The target is a PX domain-containing protein from Gnathostomata.

Target sequence: MSKQLAGELARFYTVTEPQRHPQGYTVYKVTARIVSRRNPEEVQEIVVWKRYSDFKKLHKDLWQIHKNVYKHTELFPPFAKAIVFGRFDESVIKERRQCAEDLLQFSANIPALYKSKQFEDFFKVR

Starting nanobody sequence: EVQLVESGGGLVQPGGSLTLSCAASGFTFSTSPMAWYRQAPGKKRELVAGIFRSGITVYDDSVKGRFTISRDNAKNSVYLQMNSLRAEDTAVYYCARIVFISDGSYKPVWGQGTLVTVSS

Co-folded model of the target and the binder:
């Protein structure tokens, strides 16, 4: 049985709990909840911890897929620019969290994005 | 039934300000990306500003620093504050939402529009 049939599953993503890593960057808790519409008690939850560069790479990869498939590219979610100076400011951490969540939740509505190898690999451990 | 009702357009002098409003109904507003588009005579309808569910915004370069999009989820409303208006801002302004289609694509869907005329 295919593990993910389009239209049968509802996909929810949150990005929470920014934490400072000892090596000088912020990591974020990414939670994916995948719920079967047919059997709502069947819930898969996946938690991964990701940093800005992980999100930026995913954004780039999904943008490449999106621009090759869809005409209305102007509403693809933007992503926070890389910065070194001030990267631990609360406002920068908040913006990065918001952009990451917007990207994941937007992609949840588009099979070409959430079924992509790049999107699936993002949630795999190493 | 989905409705997007724009208001607040009018005649204003260069350098003036206007606030556009969009009342939305018939869909789950708080999770929907919303936008303002505009169409000047003889031109294509173009994105002016967008706002995502998280509150993150995007702007066309021609309006950055002058226009501000905002949303009020409690009122199911989207706003466009337009400052330092110029003649080239004259257009019909449309509130828009994104509709996700069963074939896996999406498109913007617009209201009826409100006319903004910037003229001395």
């Amino acid at each position: 049985m295919s593990k993910q049939l389009a239209g049968e599953l509802a996909r929810f993503y949150t990005v929470t709990e920014p934490q400072r890593h000892p090596q000088g960057y912020t990591v974020y808790k990414v939670t994916a909840r995948i719920v079967s519409r047919r059997n709502p008690e069947e819930v898969q939850e996946i938690v991964v911890w990701k940093r800005y560069s992980d999100f930026k790479k995913l954004h780039k990869d999904l943008w490449q897929i999106h621009k090759n498939v869809y005409k209305h590219t102007e509403l693809f979610p933007p992503f926070a620019k890389a910065i070194v100076f001030g990267r631990f400011d609360e406002s920068v951490i908040k913006e990065r969290r918001q952009c990451a969540e917007d990207l994941l939740q937007f992609s949840a509505n588009i099979p070409a994005l959430y079924k992509s190898k790049q999107f699936e690999d993002f949630f795999k451990v190493r | 039934e989905v409705q997007l009702v724009e208001s607040g357009g009018g005649l204003v002098q260069p350098g003036g300000s206007l606030t556009l409003s969009c009342a939305a109904s018939g869909f789950t507003f708080s999770t929907s990306p919303m936008a303002w588009y505009r169409q000047a005579p003889g031109k294509k309808r173009e994105l002016v500003a967008g706002i995502f569910r998280s509150g993150i915004t995007v702007y066309d370069d021609s309006v950055k620093g002058r226009f501000t999009i905002s949303r009020d989820n409690a009122k199911n409303s989207v706003y466009l504050q337009m400052n330092s208006l110029r003649a080239e801002d004259t257009a019909v302004y449309y509130c828009a939402r994104i509709v996700f289609i069963s074939d896996g694509s999406y498109k913007p869907v617009w209201g009826q529009g409100t006319l903004v005329t910037v003229s001395s």

Every structure here is predicted, and every binding verdict is computed from those structures rather than measured.

Which label fits the binder edit S102->D: beneficial, detrimental or neutral? Detrimental, the prediction says, so the starting design remains the parent, the best design so far. The serine, in CDR3, has no steady contact with the target, while the aspartate lies against target K3. Opposite charges would ordinarily attract, so this contact does not explain the decline.

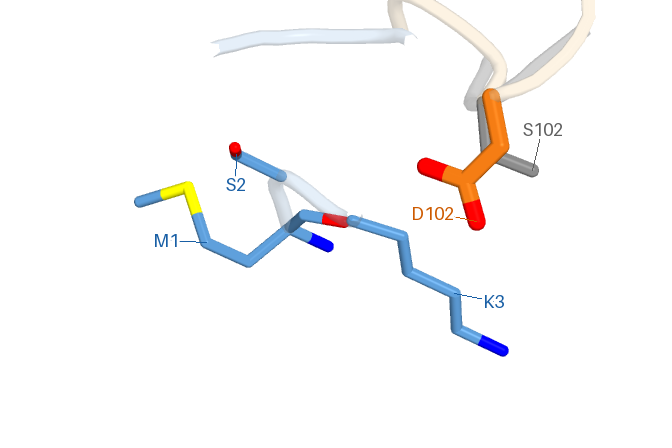
S102->D near target M1, S2 and K3, with the old side chain in gray, the new one in orange and target residues in blue. Dashes in these pictures mark polar contacts in a single prediction; the description keeps to bonds found in a majority of the models.

F100->S: keep or toss, binding-wise? Toss; predicted binding worsens sharply. In the parent, this CDR3 phenylalanine rests on target F106, N109 and I110, a largely nonpolar patch. With serine, the binder cannot be placed on the target with confidence. A small polar side chain probably leaves the patch uncovered.

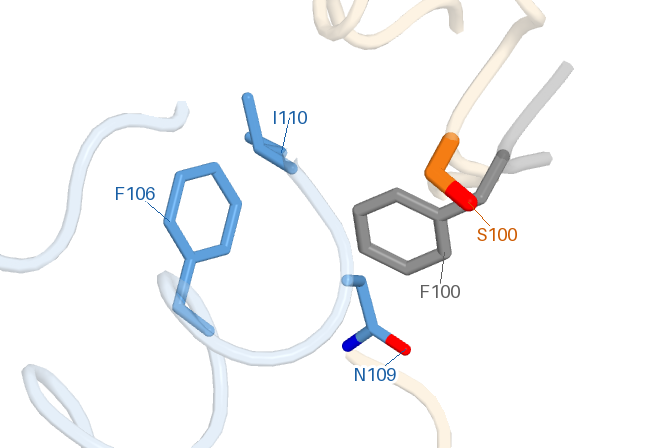
F100->S laid onto the parent's pose, with target F106, N109 and I110.

Is the expected effect of F100->M on affinity enhancing, neutral or detrimental? Strongly detrimental. Methionine offers a hydrophobic replacement for the ring that meets target F106, N109 and I110, yet no reliable binding arrangement emerges. Together with the serine result, this suggests that the patch needs the broad, flat shape of phenylalanine as well as its greasiness.

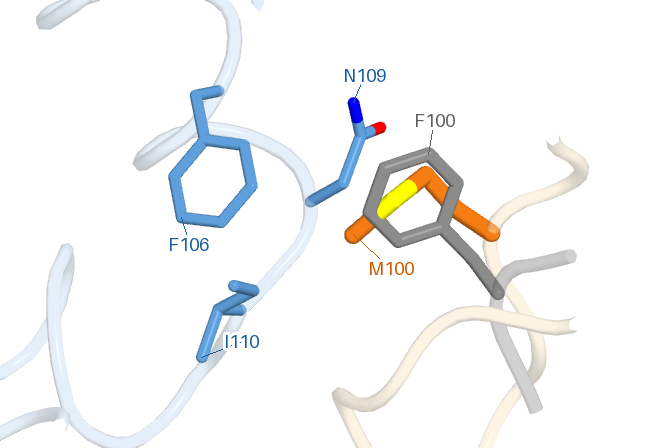
F100->M beside target F106, N109 and I110.

Where does the G104->Y variant land relative to the parent? Below it in predicted binding. The CDR3 glycine hydrogen-bonds through its backbone to target Y70, whereas the tyrosine only grazes target V69, Y70 and A112. The binder shifts, parting its F52 from target F76 and its S105 from target Y70. The loop may depend on glycine's small size or backbone freedom.

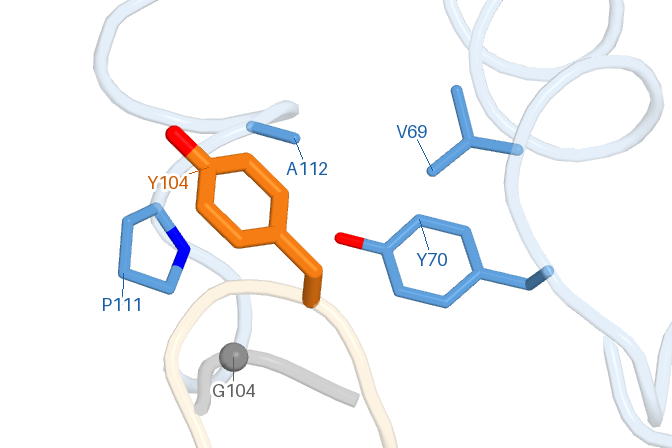
G104->Y with target V69, Y70, P111 and A112.

Would you label I56->L beneficial, detrimental or neutral? Detrimental, by a wide computed margin. The CDR2 isoleucine sits against target P78, Q98 and C99, and the leucine variant has no dependable placement. The two side chains share size and hydrophobicity, so shape is the likely cause: leucine branches one carbon farther from the backbone.

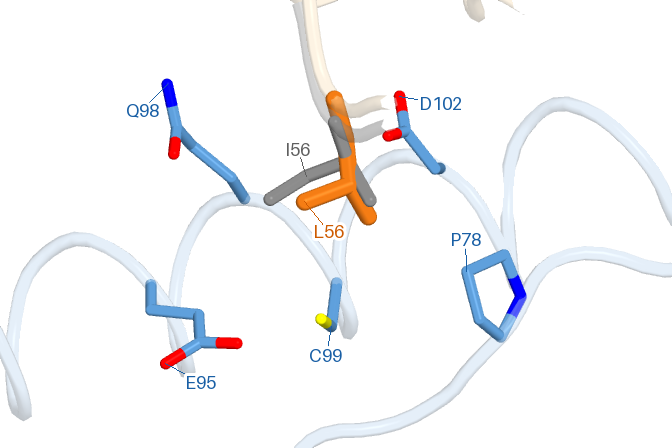
I56->L among target P78, E95, Q98, C99 and D102.

Is F52->L one to keep or toss? Toss; modelled binding is far worse. This CDR2 phenylalanine lies along the target loop formed by L75, F76, P77 and P78. With leucine, the arrangement of the complex becomes uncertain. Aromatic faces pack well against prolines and other nonpolar groups, and leucine probably cannot cover the same stretch.

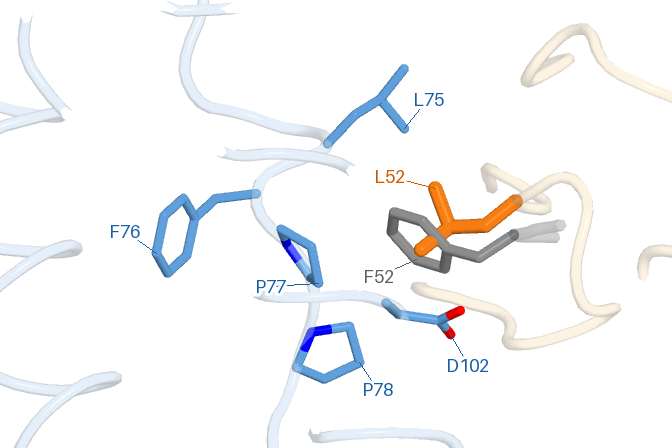
F52->L beside target L75, F76, P77, P78 and D102.

How would you classify Y106->Q for affinity: enhancing, neutral or detrimental? Detrimental, with a large predicted loss. The CDR3 tyrosine contacts target H66, H72, F106 and I110, and hydrogen-bonds to target H66 and the backbone of target H72. Glutamine can form hydrogen bonds too, but it yields no trustworthy complex, which suggests that polar groups alone cannot replace tyrosine.

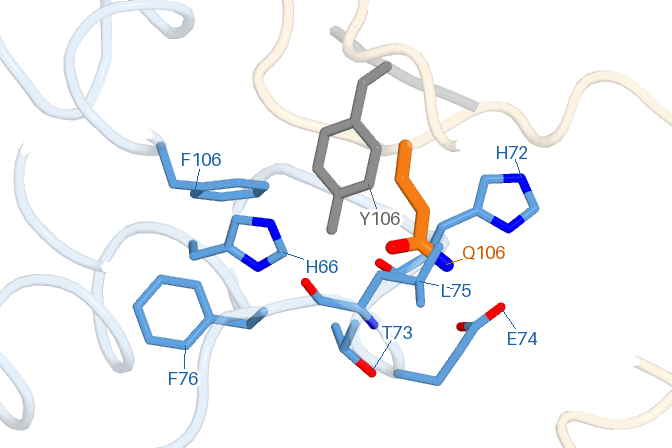
Y106->Q laid onto the parent's pose, with target residues including H66, H72, L75 and F106.

Where does Y106->L stand against the parent? Far below it, as computed. Leucine could in principle suit target F106 and I110, but it has no hydroxyl for the tyrosine's hydrogen bonds, and the binder's position is again unresolved. Since neither a polar nor an aliphatic substitute serves, the site seems to want tyrosine's combination of ring, reach and polar tip.

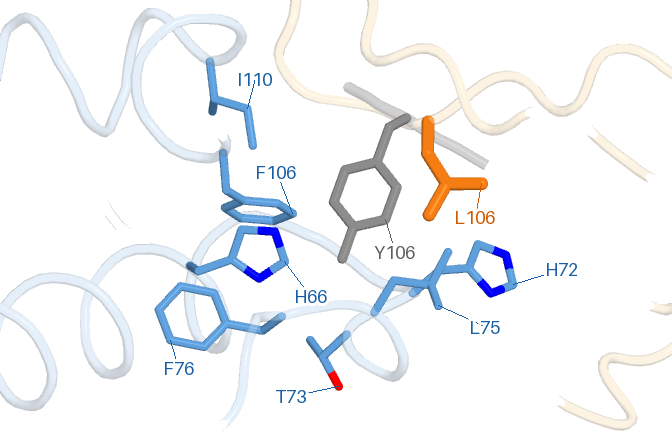
Y106->L with target residues including H66, H72, F106 and I110.

Which label suits S54->A: beneficial, detrimental or neutral? Beneficial in the prediction, and this variant becomes the parent. The CDR2 serine's hydroxyl bonds to target D102. Alanine gives up that bond but keeps the backbone hydrogen bonds to target Q98 and D102, and still leans on Q98.

Nearby, binder F52 gains contact with target D102 and F106, and the backbone of binder R53 bonds to target D102. Farther off, binder Y37 loses its hydrogen bond to target E74, and binder S105 and Y106 lose their packing against target Y70 and H72, respectively. Removing the hydroxyl may let CDR2 settle against the target helix well enough to outweigh these losses.

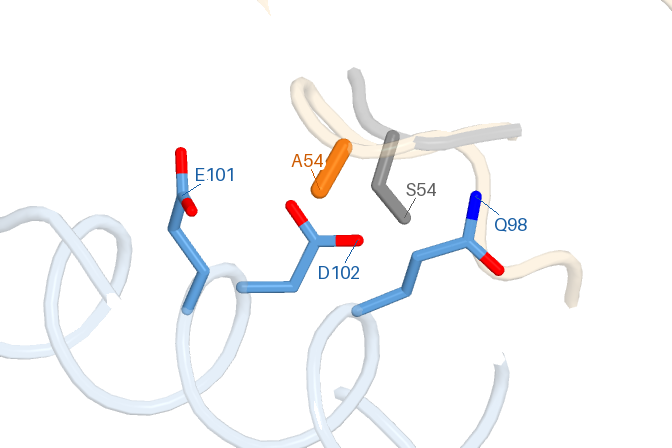
S54->A next to target Q98, E101 and D102.

I56->M: keep or toss, binding-wise? Either; predicted binding is about the same, so the parent stays. Isoleucine in this parent touches target P78, Q98, C99 and D102, with a backbone hydrogen bond to D102. Methionine preserves all of this and also reaches target E95, to no clear benefit. Its flexible, unbranched chain may adapt where leucine does not, although leucine's result comes from a different parent.

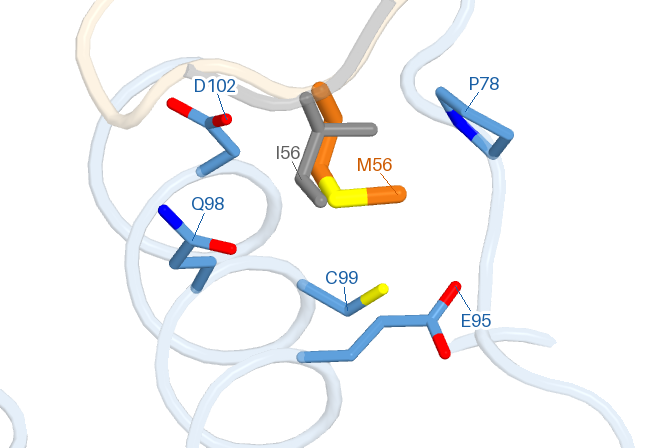
I56->M among target P78, E95, Q98, C99 and D102.

Is T57->L enhancing, neutral or detrimental for affinity? Severely detrimental, by the prediction. The CDR2 threonine only brushes target P78, yet the leucine variant cannot be docked convincingly. So slight a contact does not explain the loss; threonine may instead support the local shape of the binder.

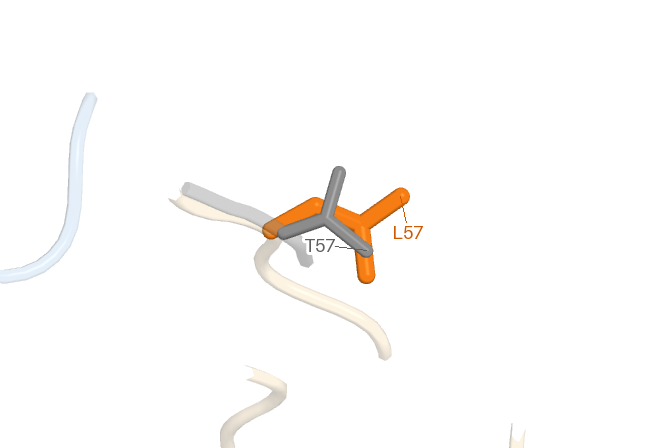
T57->L laid onto the parent's pose, with no target residue close enough to be drawn.

Where does the F52->I variant fall relative to the parent? Far below it in modelled binding. The parent's phenylalanine bridges target L75 and P77 in the loop and target D102 and F106 in the helix. Isoleucine, like leucine, leaves the binding mode in doubt. Both are hydrophobic, so the missing feature is probably the span of the aromatic ring.

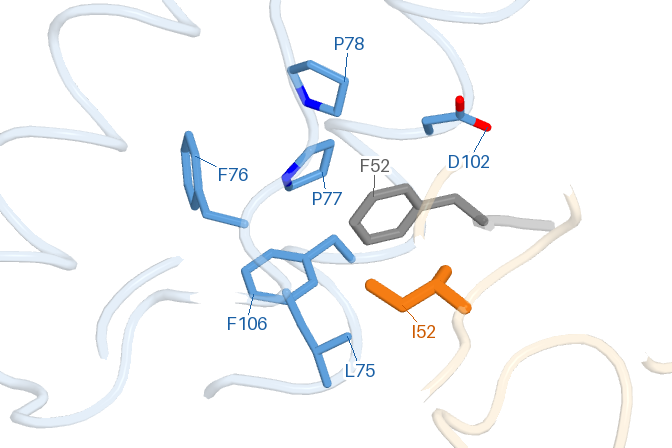
F52->I with target residues including L75, P77, D102 and F106.

On the parent carrying A54, is Y106->L beneficial, detrimental or neutral? Detrimental, and the predicted drop is again large. Here the tyrosine no longer packs against target H72, but it still bonds to that residue's backbone and to target H66, and it touches target H66, F106 and I110. Leucine gives no credible placement, so the gain in CDR2 apparently cannot make up for losing this CDR3 side chain.

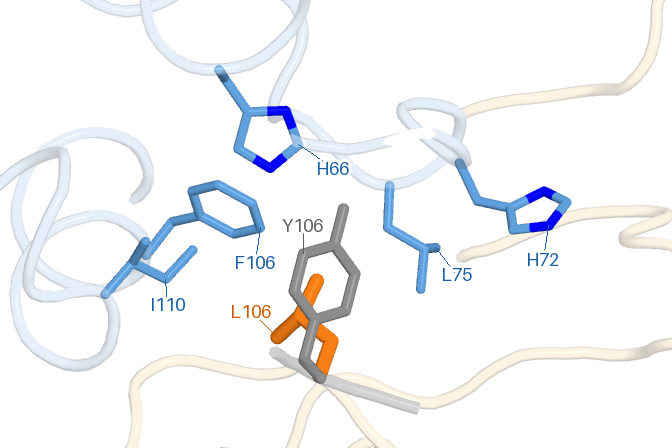
Y106->L beside target H66, H72, L75, F106 and I110.

Should I56->T be kept or tossed? Kept; predicted binding improves, and the new parent carries both A54 and T56. Threonine retains contact with target P78 and D102, along with the backbone bond to D102. It trades isoleucine's packing against target Q98 and C99 for hydrogen bonds to the Q98 backbone and to D102. Threonine branches at the same carbon as isoleucine, so it plausibly fits the same space while offering a hydroxyl to polar neighbors.

CDR3 changes too. The backbone bond to target Y70 passes from binder G104 to D103, binder S105 regains contact with Y70, and binder Y106 lets go of target H66. The gain may therefore reflect more than the new hydroxyl bonds.

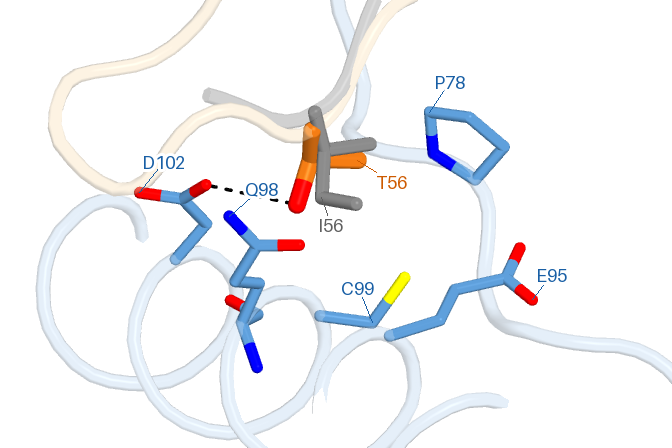
I56->T among target P78, E95, Q98, C99 and D102.

How does P33->L classify for affinity: enhancing, neutral or detrimental? Enhancing, as computed, so it joins the parent. The CDR1 proline has no steady target contact, while leucine just reaches target L75, and binder F52 loses its own contact with L75. These small changes do not readily explain the gain. Replacing a rigid proline might let the loop sit more comfortably.

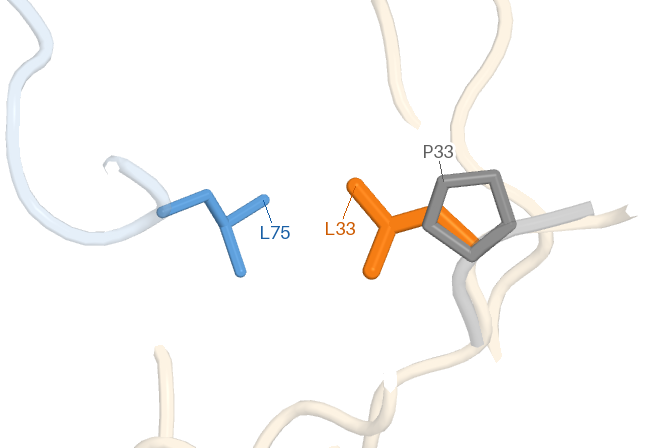
P33->L near target L75.

Where does S102->L land relative to the parent? On par in predicted binding, so the serine stays. Both serine and leucine merely skim target P111. This CDR3 position appears to lie at the rim of the interface, where added nonpolar bulk finds little to bury.

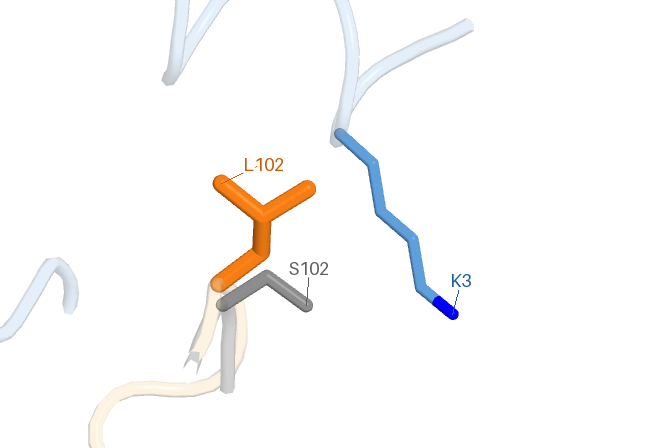
S102->L with target K3.

The best design overall carries S54->A, I56->T and P33->L. It ranks far above the start in predicted binding, and its interface is modelled with confidence.

Final sequence: EVQLVESGGGLVQPGGSLTLSCAASGFTFSTSLMAWYRQAPGKKRELVAGIFRAGTTVYDDSVKGRFTISRDNAKNSVYLQMNSLRAEDTAVYYCARIVFISDGSYKPVWGQGTLVTVSS

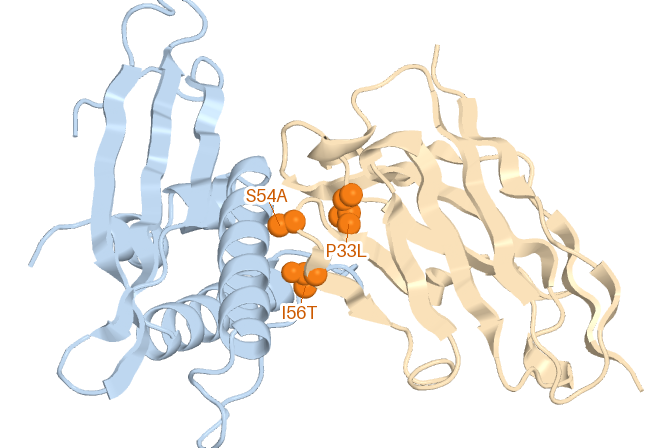
The whole final complex, with the target in pale blue, the binder in pale orange and the side chains that differ from the start as orange spheres.

Against this target, the predictions favor aromatic side chains over the nonpolar surface around target F106. Binder F52 covers target P77, D102 and F106, and binder F100 covers target F106, N109 and I110. They also favor tyrosine at binder position 106, although its replacements are tested only on earlier parents and in the final complex it rests on target L75 alone. Binder L47, V58 and I98 add packing along the target's E74 to P78 loop, but no trial tests them.

In CDR2, the predictions favor small side chains alongside backbone hydrogen bonds to target Q98 and D102: alanine at binder position 54, and threonine at 56, which adds bonds of its own. In CDR1, they prefer leucine to proline at 33. On the binder, they argue against nonaromatic replacements at 52, 100 and 106, leucine at 56 or 57, tyrosine in place of G104, and aspartate at 102.